Scientist: How does a binder grip a site where greasy helical side chains lie beside acidic residues and exposed backbone? Our target is a DUF1488 domain-containing protein from Bosea, possibly just one domain of it, and the binder is a nanobody, numbered sequentially along its chain.

Target sequence: MRLAMAFVFDAHTAPDLANWRQGVRFCMVDGTRRATCLIGTSTLRELGPDELESDKQCLAQFYLHCGVIASAAARLLGAGVSEGNSIVQVMLANLL

Starting nanobody: QVQLQESGGGLVQAGGSLRLSCTYSGQTYDNYLAGWFRQAPGKERETVATIFGSGGSTQYADAVKGRFTISRDNAKDTVYLEMNSLKPEDTAVYYCASKSLSLSEGGKWNWGQGTQVTVSS

The two are predicted to dock like this:
């Protein structure tokens, strides 16, 4: 049973593709700590049958699956992966 | 390879309800993504709803939120789409599709042949 706050999606920082043509960058927070996360375009493409050719399509795919992506990110952060130091990558295996 | 068969489509008046079923055969595992997609004439195919993982996380297009419900029954190898408060703009061919997300090289999408839903005013 976890006694501390879990990381949740940060609504104050919009996800973006600036400087990262490889995926969608987003933030997770747990009240006092912040973590930067990334989900790659190739992983997002696995979540639906459509090609993701534009930034708008990539962001739309991210938002469609935001719940499952955020849950995976929260689990990675709860396990102690790289908080505050480097970008936490949500991989396809983490969504399984 | 998984084979998919849709059923339950038809003609219904606006405000009515339909339940679509997608029965799949072949080996399936808990780690799969299944969904309902639709395509109206002259428009691009769009995602209607998906259901993912052993926990059954669901996602819905904004246009159907609150009206449609995706669910699955693993004992029957079936994914359902309950469609309520139907509108003429819901008229489309509805496709079931699924994809294994376990360990394979990104898996292939398996598609049903589609079932027509027509909502008359």

Colleague: It has to cover the hydrocarbon while giving any buried polar group a partner. Every structure and outcome here comes from computer prediction, with nothing measured at the bench. Each trial is compared with the baseline, the best design up to that point.

Scientist: What does L103S do, in the binder's CDR3?

Colleague: It is predicted to be helpful, so S103 enters the baseline. Neither leucine nor serine holds a steady contact with the target, and the binder's Q59 slips off target L64, so the contacts don't explain the gain.

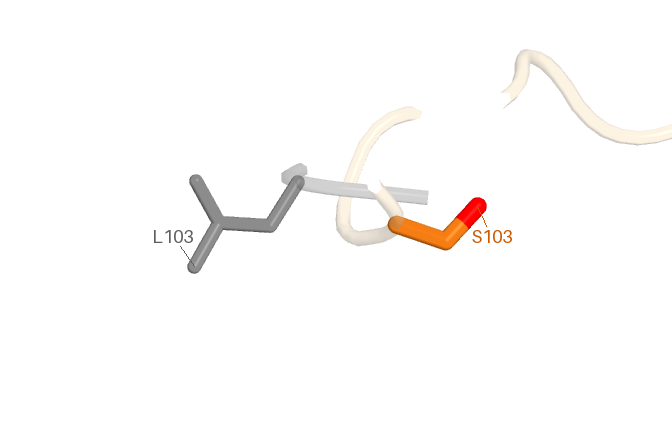
L103S is shown with the old side chain gray and the new one orange; target residues, blue in these close-ups, are too distant to appear. Only one of the repeated predictions is pictured each time, with dashes for its possible hydrogen bonds; only those that persist from model to model count as bonds in the text.

Scientist: And S57N, in CDR2?

Colleague: The calculation disfavors it, and we keep serine. Both residues only graze target V68, while the binder's Q59 returns to target L64. The larger amide finds no hydrogen-bond partner on the target, but nothing clearly accounts for the decline.

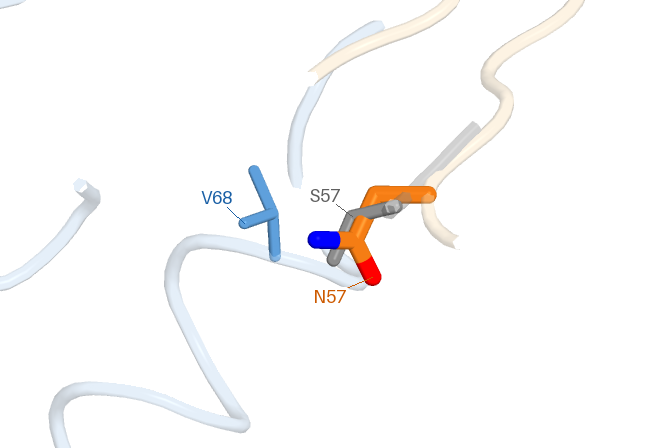
S57N is shown beside target V68.

Scientist: What about K99I, in CDR3?

Colleague: That is predicted to be very harmful and is dropped. The binder's K99 forms a salt bridge with target E46 and a hydrogen bond to its backbone. Isoleucine's side chain can supply neither, and the variant has no reliable predicted placement on the target. I infer that this charged attachment helps anchor the whole nanobody.

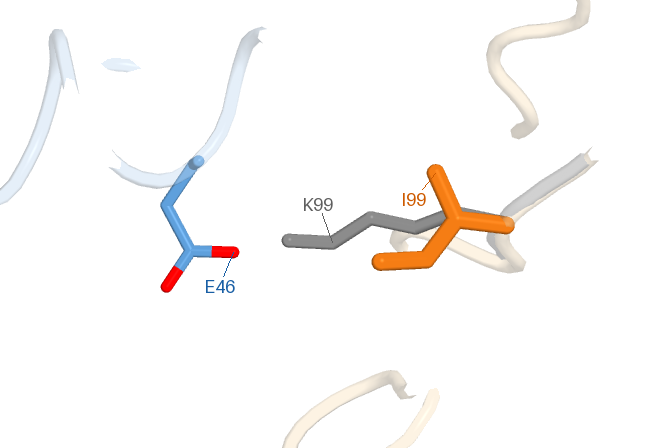
K99I is shown near target E46, with the variant laid onto the earlier design's pose.

Scientist: Suppose G55N and S57N go into CDR2 together?

Colleague: The pair is favored by the calculation, and both edits are carried forward. G55 had no stable contact, whereas N55 hydrogen-bonds to the backbone of target L95 and L96, at the end of the chain. N57 still just brushes target V68. Since S57N alone was disfavored on the same baseline, G55N probably supplies the gain, though it isn't tried by itself. An amide suits this spot because even hydrophobic residues have polar backbone to satisfy.

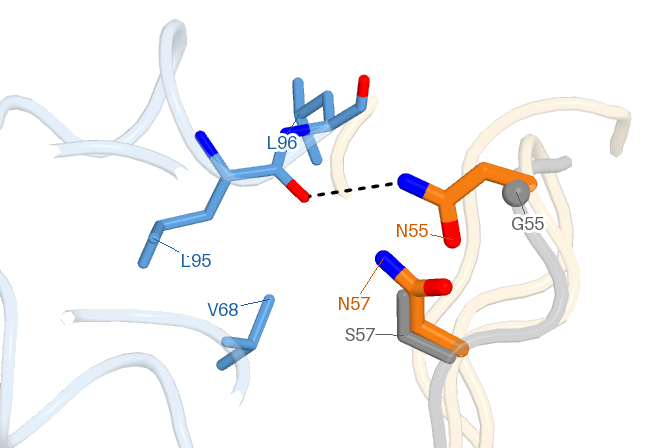
G55N and S57N are shown with target V68, L95 and L96.

Scientist: How does F52W in CDR2 fare alongside G106H in CDR3?

Colleague: Together they are predicted to be harmful, so neither stays. The binder's F52 lies against target L47, V68, L95 and L96, and tryptophan keeps all but L96. The binder's N55 also loses its bond to target L95, and Q59 trades target V68 for L64. Position 106 makes no lasting contact with either residue. The larger ring may crowd CDR2, but replacing a glycine could also strain CDR3, and we can't separate the two.

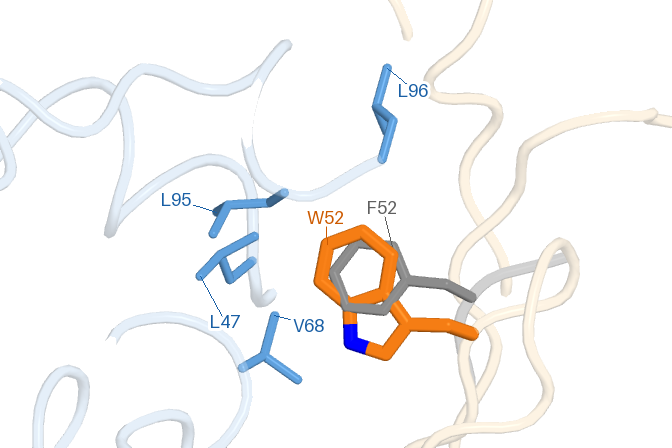
F52W is shown with target L47, V68, L95 and L96.

Scientist: What happens with N57D?

Colleague: It is disfavored, and N57 remains. Aspartate rests more fully on target V68, but the binder's N55 loses its hydrogen bond to the backbone of target L95. A carboxylate is costly to strip of water against a valine, which may be why closer contact brings no reward.

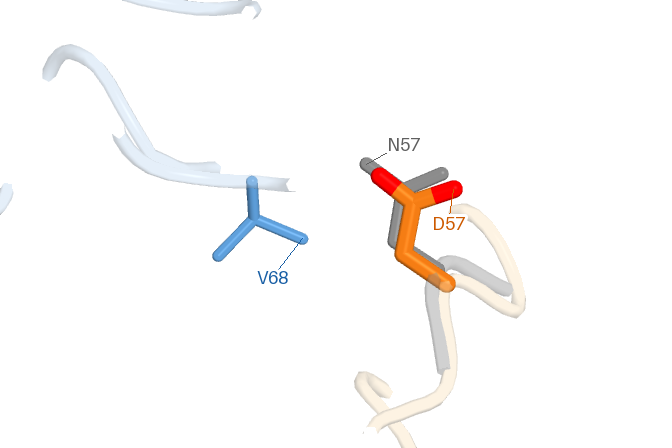
N57D is shown beside target V68.

Scientist: And N55P, in the same loop?

Colleague: Proline is predicted to be harmful there, so we keep asparagine. The hydrogen bonds to the backbone of target L95 and L96 give way to a faint touch on L96. The binder's F52 also comes off target L95, and Q59 off V68. Proline cannot donate a hydrogen bond and restricts the backbone, so it may both remove an attachment and reshape the loop.

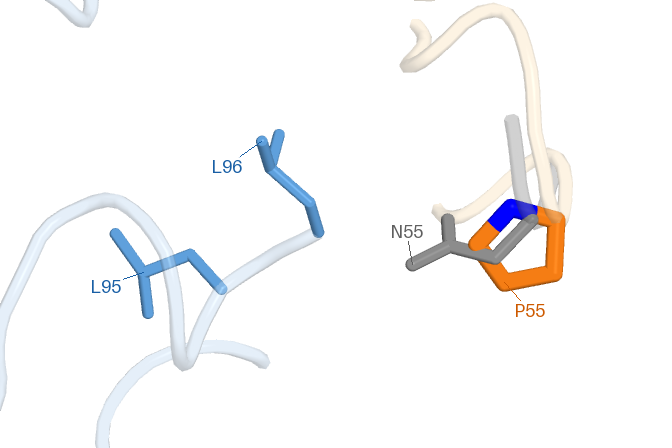
N55P is shown with target L95 and L96.

Scientist: Back in CDR3, what does E105G do?

Colleague: The calculation favors it, and G105 joins the baseline. The glutamate had no steady contact, and glycine only skims target E46 and L92. The larger changes are in its neighbors: the binder's L101 now packs against target E46, S103 meets target A93, and the backbone of G106 hydrogen-bonds to E46. Glycine probably lets the loop settle closer, and removing a negative charge near E46 may contribute.

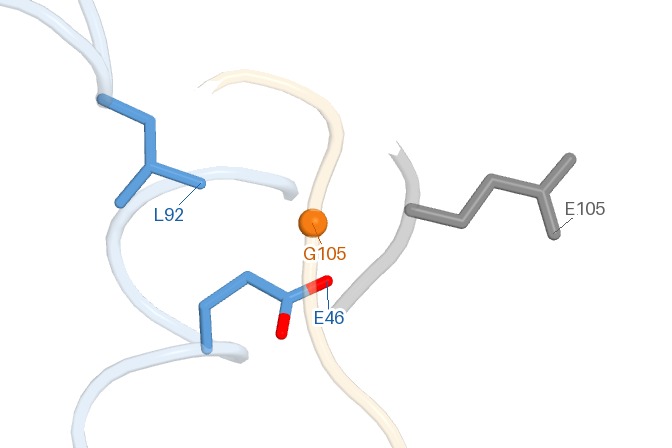
E105G is shown with target E46 and L92.

Scientist: What about swapping aromatics in CDR3 with W109Y?

Colleague: It is strongly disfavored, and tryptophan stays. The binder's W109 covers target G48 and P49 and hydrogen-bonds to the backbone of G48. Tyrosine keeps the packing but loses that bond, and the binder's L101 leaves target E46. The indole seems to offer both a broad face and a well-placed NH, whose geometry a tyrosine hydroxyl doesn't reproduce.

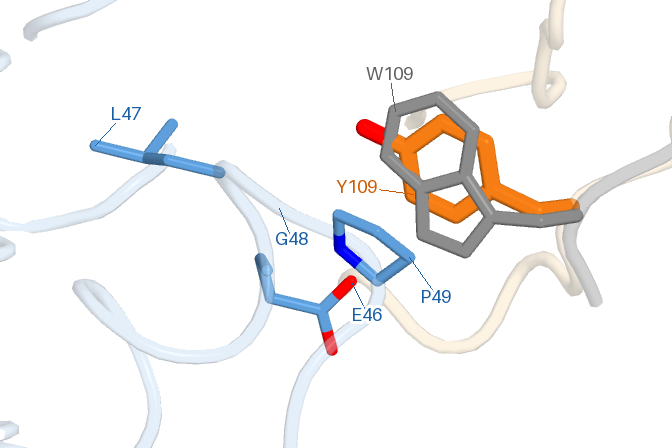
W109Y is shown with target E46, L47, G48 and P49.

Scientist: How does L33R turn out, in CDR1?

Colleague: It is predicted to be harmful and is set aside. Leucine packs against target L47. Arginine instead hydrogen-bonds to the backbone of L47 and to target H65, while the binder's Q59 gains a bond to the backbone of target G67. These additions apparently don't repay the loss of hydrophobic packing and the cost of partly burying a charge.

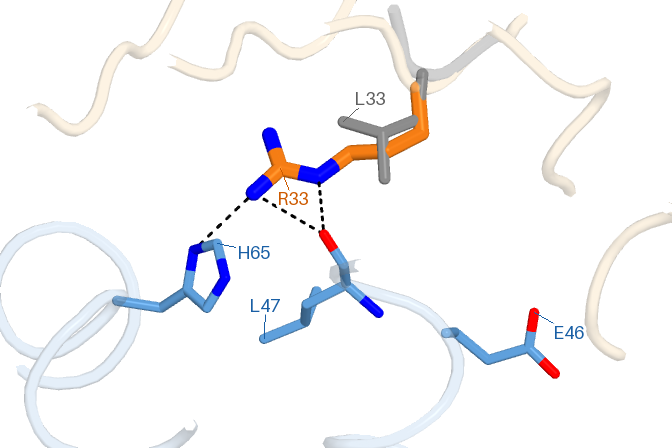
L33R is shown with target E46, L47 and H65.

Scientist: And F52T combined with N55S?

Colleague: The calculation disfavors that pair heavily, so the baseline stands. In it, the binder's F52 covers target L47, V68 and L96, while N55 packs on L96 and bonds to the backbone of L95 and L96. Neither replacement keeps a stable contact, and the binder's L101 loses target E46 and L92 too. The shorter side chains probably cannot reach, though we can't apportion the damage between them.

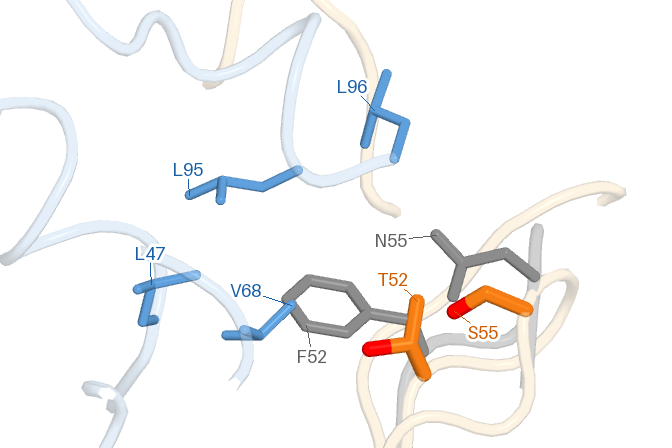
F52T and N55S are shown with target L47, V68, L95 and L96.

Scientist: What does S54N do, in CDR2?

Colleague: It is predicted to be harmless, with no real gain, so S54 is retained. Serine scarcely reaches target L96, while asparagine packs against it and hydrogen-bonds to its backbone. The contacts don't explain why that earns nothing, although a new bond may merely replace one to water.

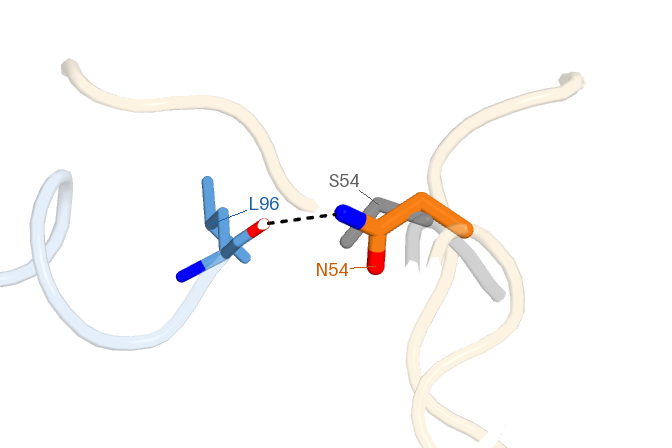
S54N is shown beside target L96.

Scientist: What about G105R?

Colleague: Arginine is disfavored, and glycine stays. Despite a charge complementary to target E46, it makes no steady contact, and glycine's light touch on E46 and L92 disappears. The binder's L101 and G106 lose their contacts with E46, and S103 leaves target A93. That suggests the earlier gain at 105 owed more to room or flexibility than to charge.

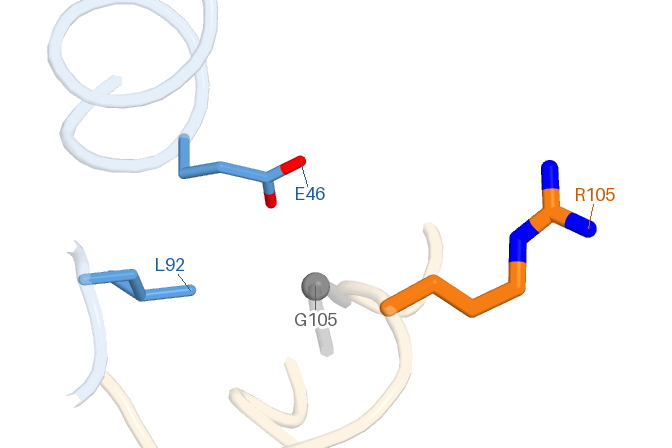
G105R is shown with target E46 and L92.

Scientist: How about S103V?

Colleague: The calculation is essentially indifferent, so we keep S103. Valine sits against target A93 just as serine does. A compact side chain seems sufficient there, with or without a hydroxyl.

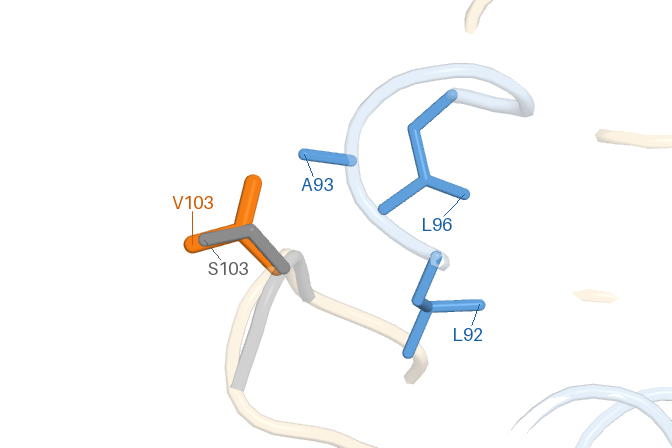
S103V is shown with target L92, A93 and L96.

Scientist: And S103Y?

Colleague: That edit is predicted to be harmful and isn't adopted. Tyrosine keeps target A93 and reaches L96 as well, but the binder's F52 loses L96, N55 loses its bond to target L95, and L101 loses target E46. The ring appears to win its contact by displacing others.

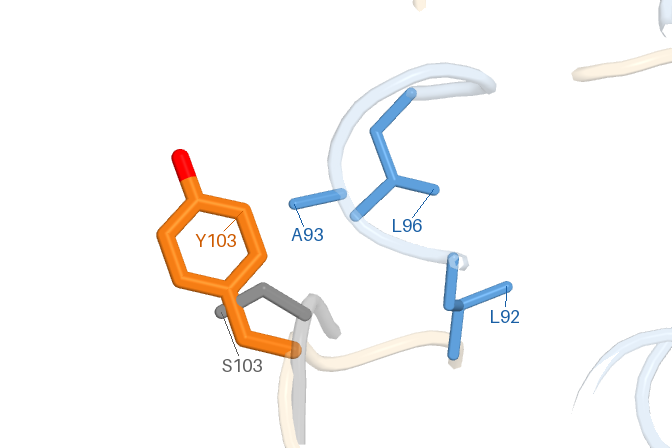
S103Y is shown with target L92, A93 and L96.

Scientist: What comes of G105S?

Colleague: It is disfavored by the calculation, leaving G105 in place. Serine gives up the glancing contact with target E46 and L92. The binder's L101 lifts off both, and S103 off target A93. Even a small, neutral side chain seems to disturb the loop, which points to a need for glycine's tiny size or backbone freedom.

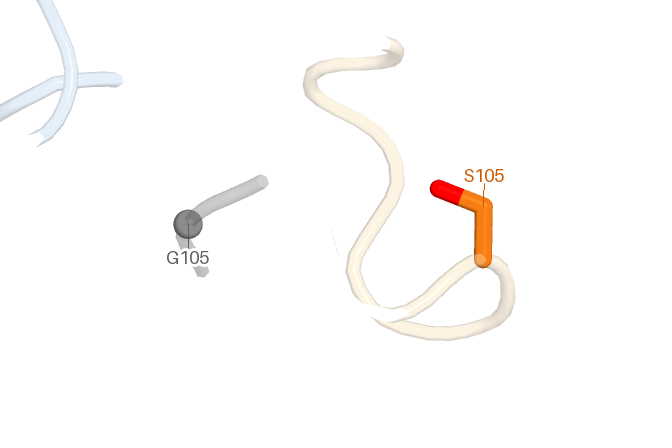
G105S is shown with the old binder laid onto the new pose and no target residue near enough to draw.

Scientist: And S103R together with G105D?

Colleague: The combination is predicted to be harmful, and neither edit is kept. R103 exchanges packing on target A93 for a brush with L92, and D105 has no stable contact. The binder's N31 gains target L96, but L101 loses E46 and L92, and G106 loses its bond to E46. This resembles the other replacements of G105, though the arginine may share the blame.

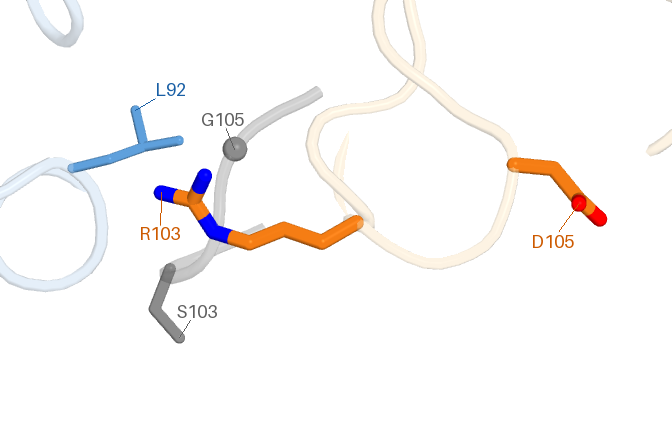
S103R and G105D are shown near target L92, with the old binder laid onto the new pose.

Scientist: Which design comes out best overall?

Colleague: The one carrying G55N, S57N, L103S and E105G. The calculation strongly favors it over the start, though its predicted interface is only moderately confident and real binding is unknown.

Final nanobody: QVQLQESGGGLVQAGGSLRLSCTYSGQTYDNYLAGWFRQAPGKERETVATIFGSNGNTQYADAVKGRFTISRDNAKDTVYLEMNSLKPEDTAVYYCASKSLSSSGGGKWNWGQGTQVTVSS

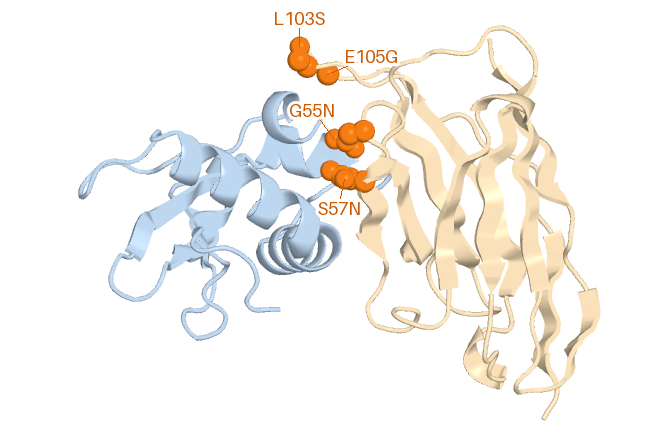
The final complex is shown with the target pale blue, the binder pale orange and side chains differing from the start as orange spheres.

Scientist: So what does this target want from a binder?

Colleague: The predictions favor lysine at binder position 99 to pair with target E46, and tryptophan at 109 to cover G48 and P49 while bonding to backbone. They favor leucine at 33 against target L47, phenylalanine at 52 across L47, V68 and L96, and asparagine at 55 for the backbone of L95 and L96, although 52 is only varied in paired edits. In CDR3 they prefer a compact residue at 103 and glycine at 105, which appears to bring the binder's L101 and G106 against the target.

The framework adds contacts that no trial probes: the binder's F37 and W111 on target P49, T47 on L64, and a salt bridge from R45 to D50. The predictions argue against losing the hydrogen bonds at 99, 109 or 55, placing charge against the hydrophobic patch from 33 or 57, and crowding CDR3 with a large ring at 103 or a side chain at 105.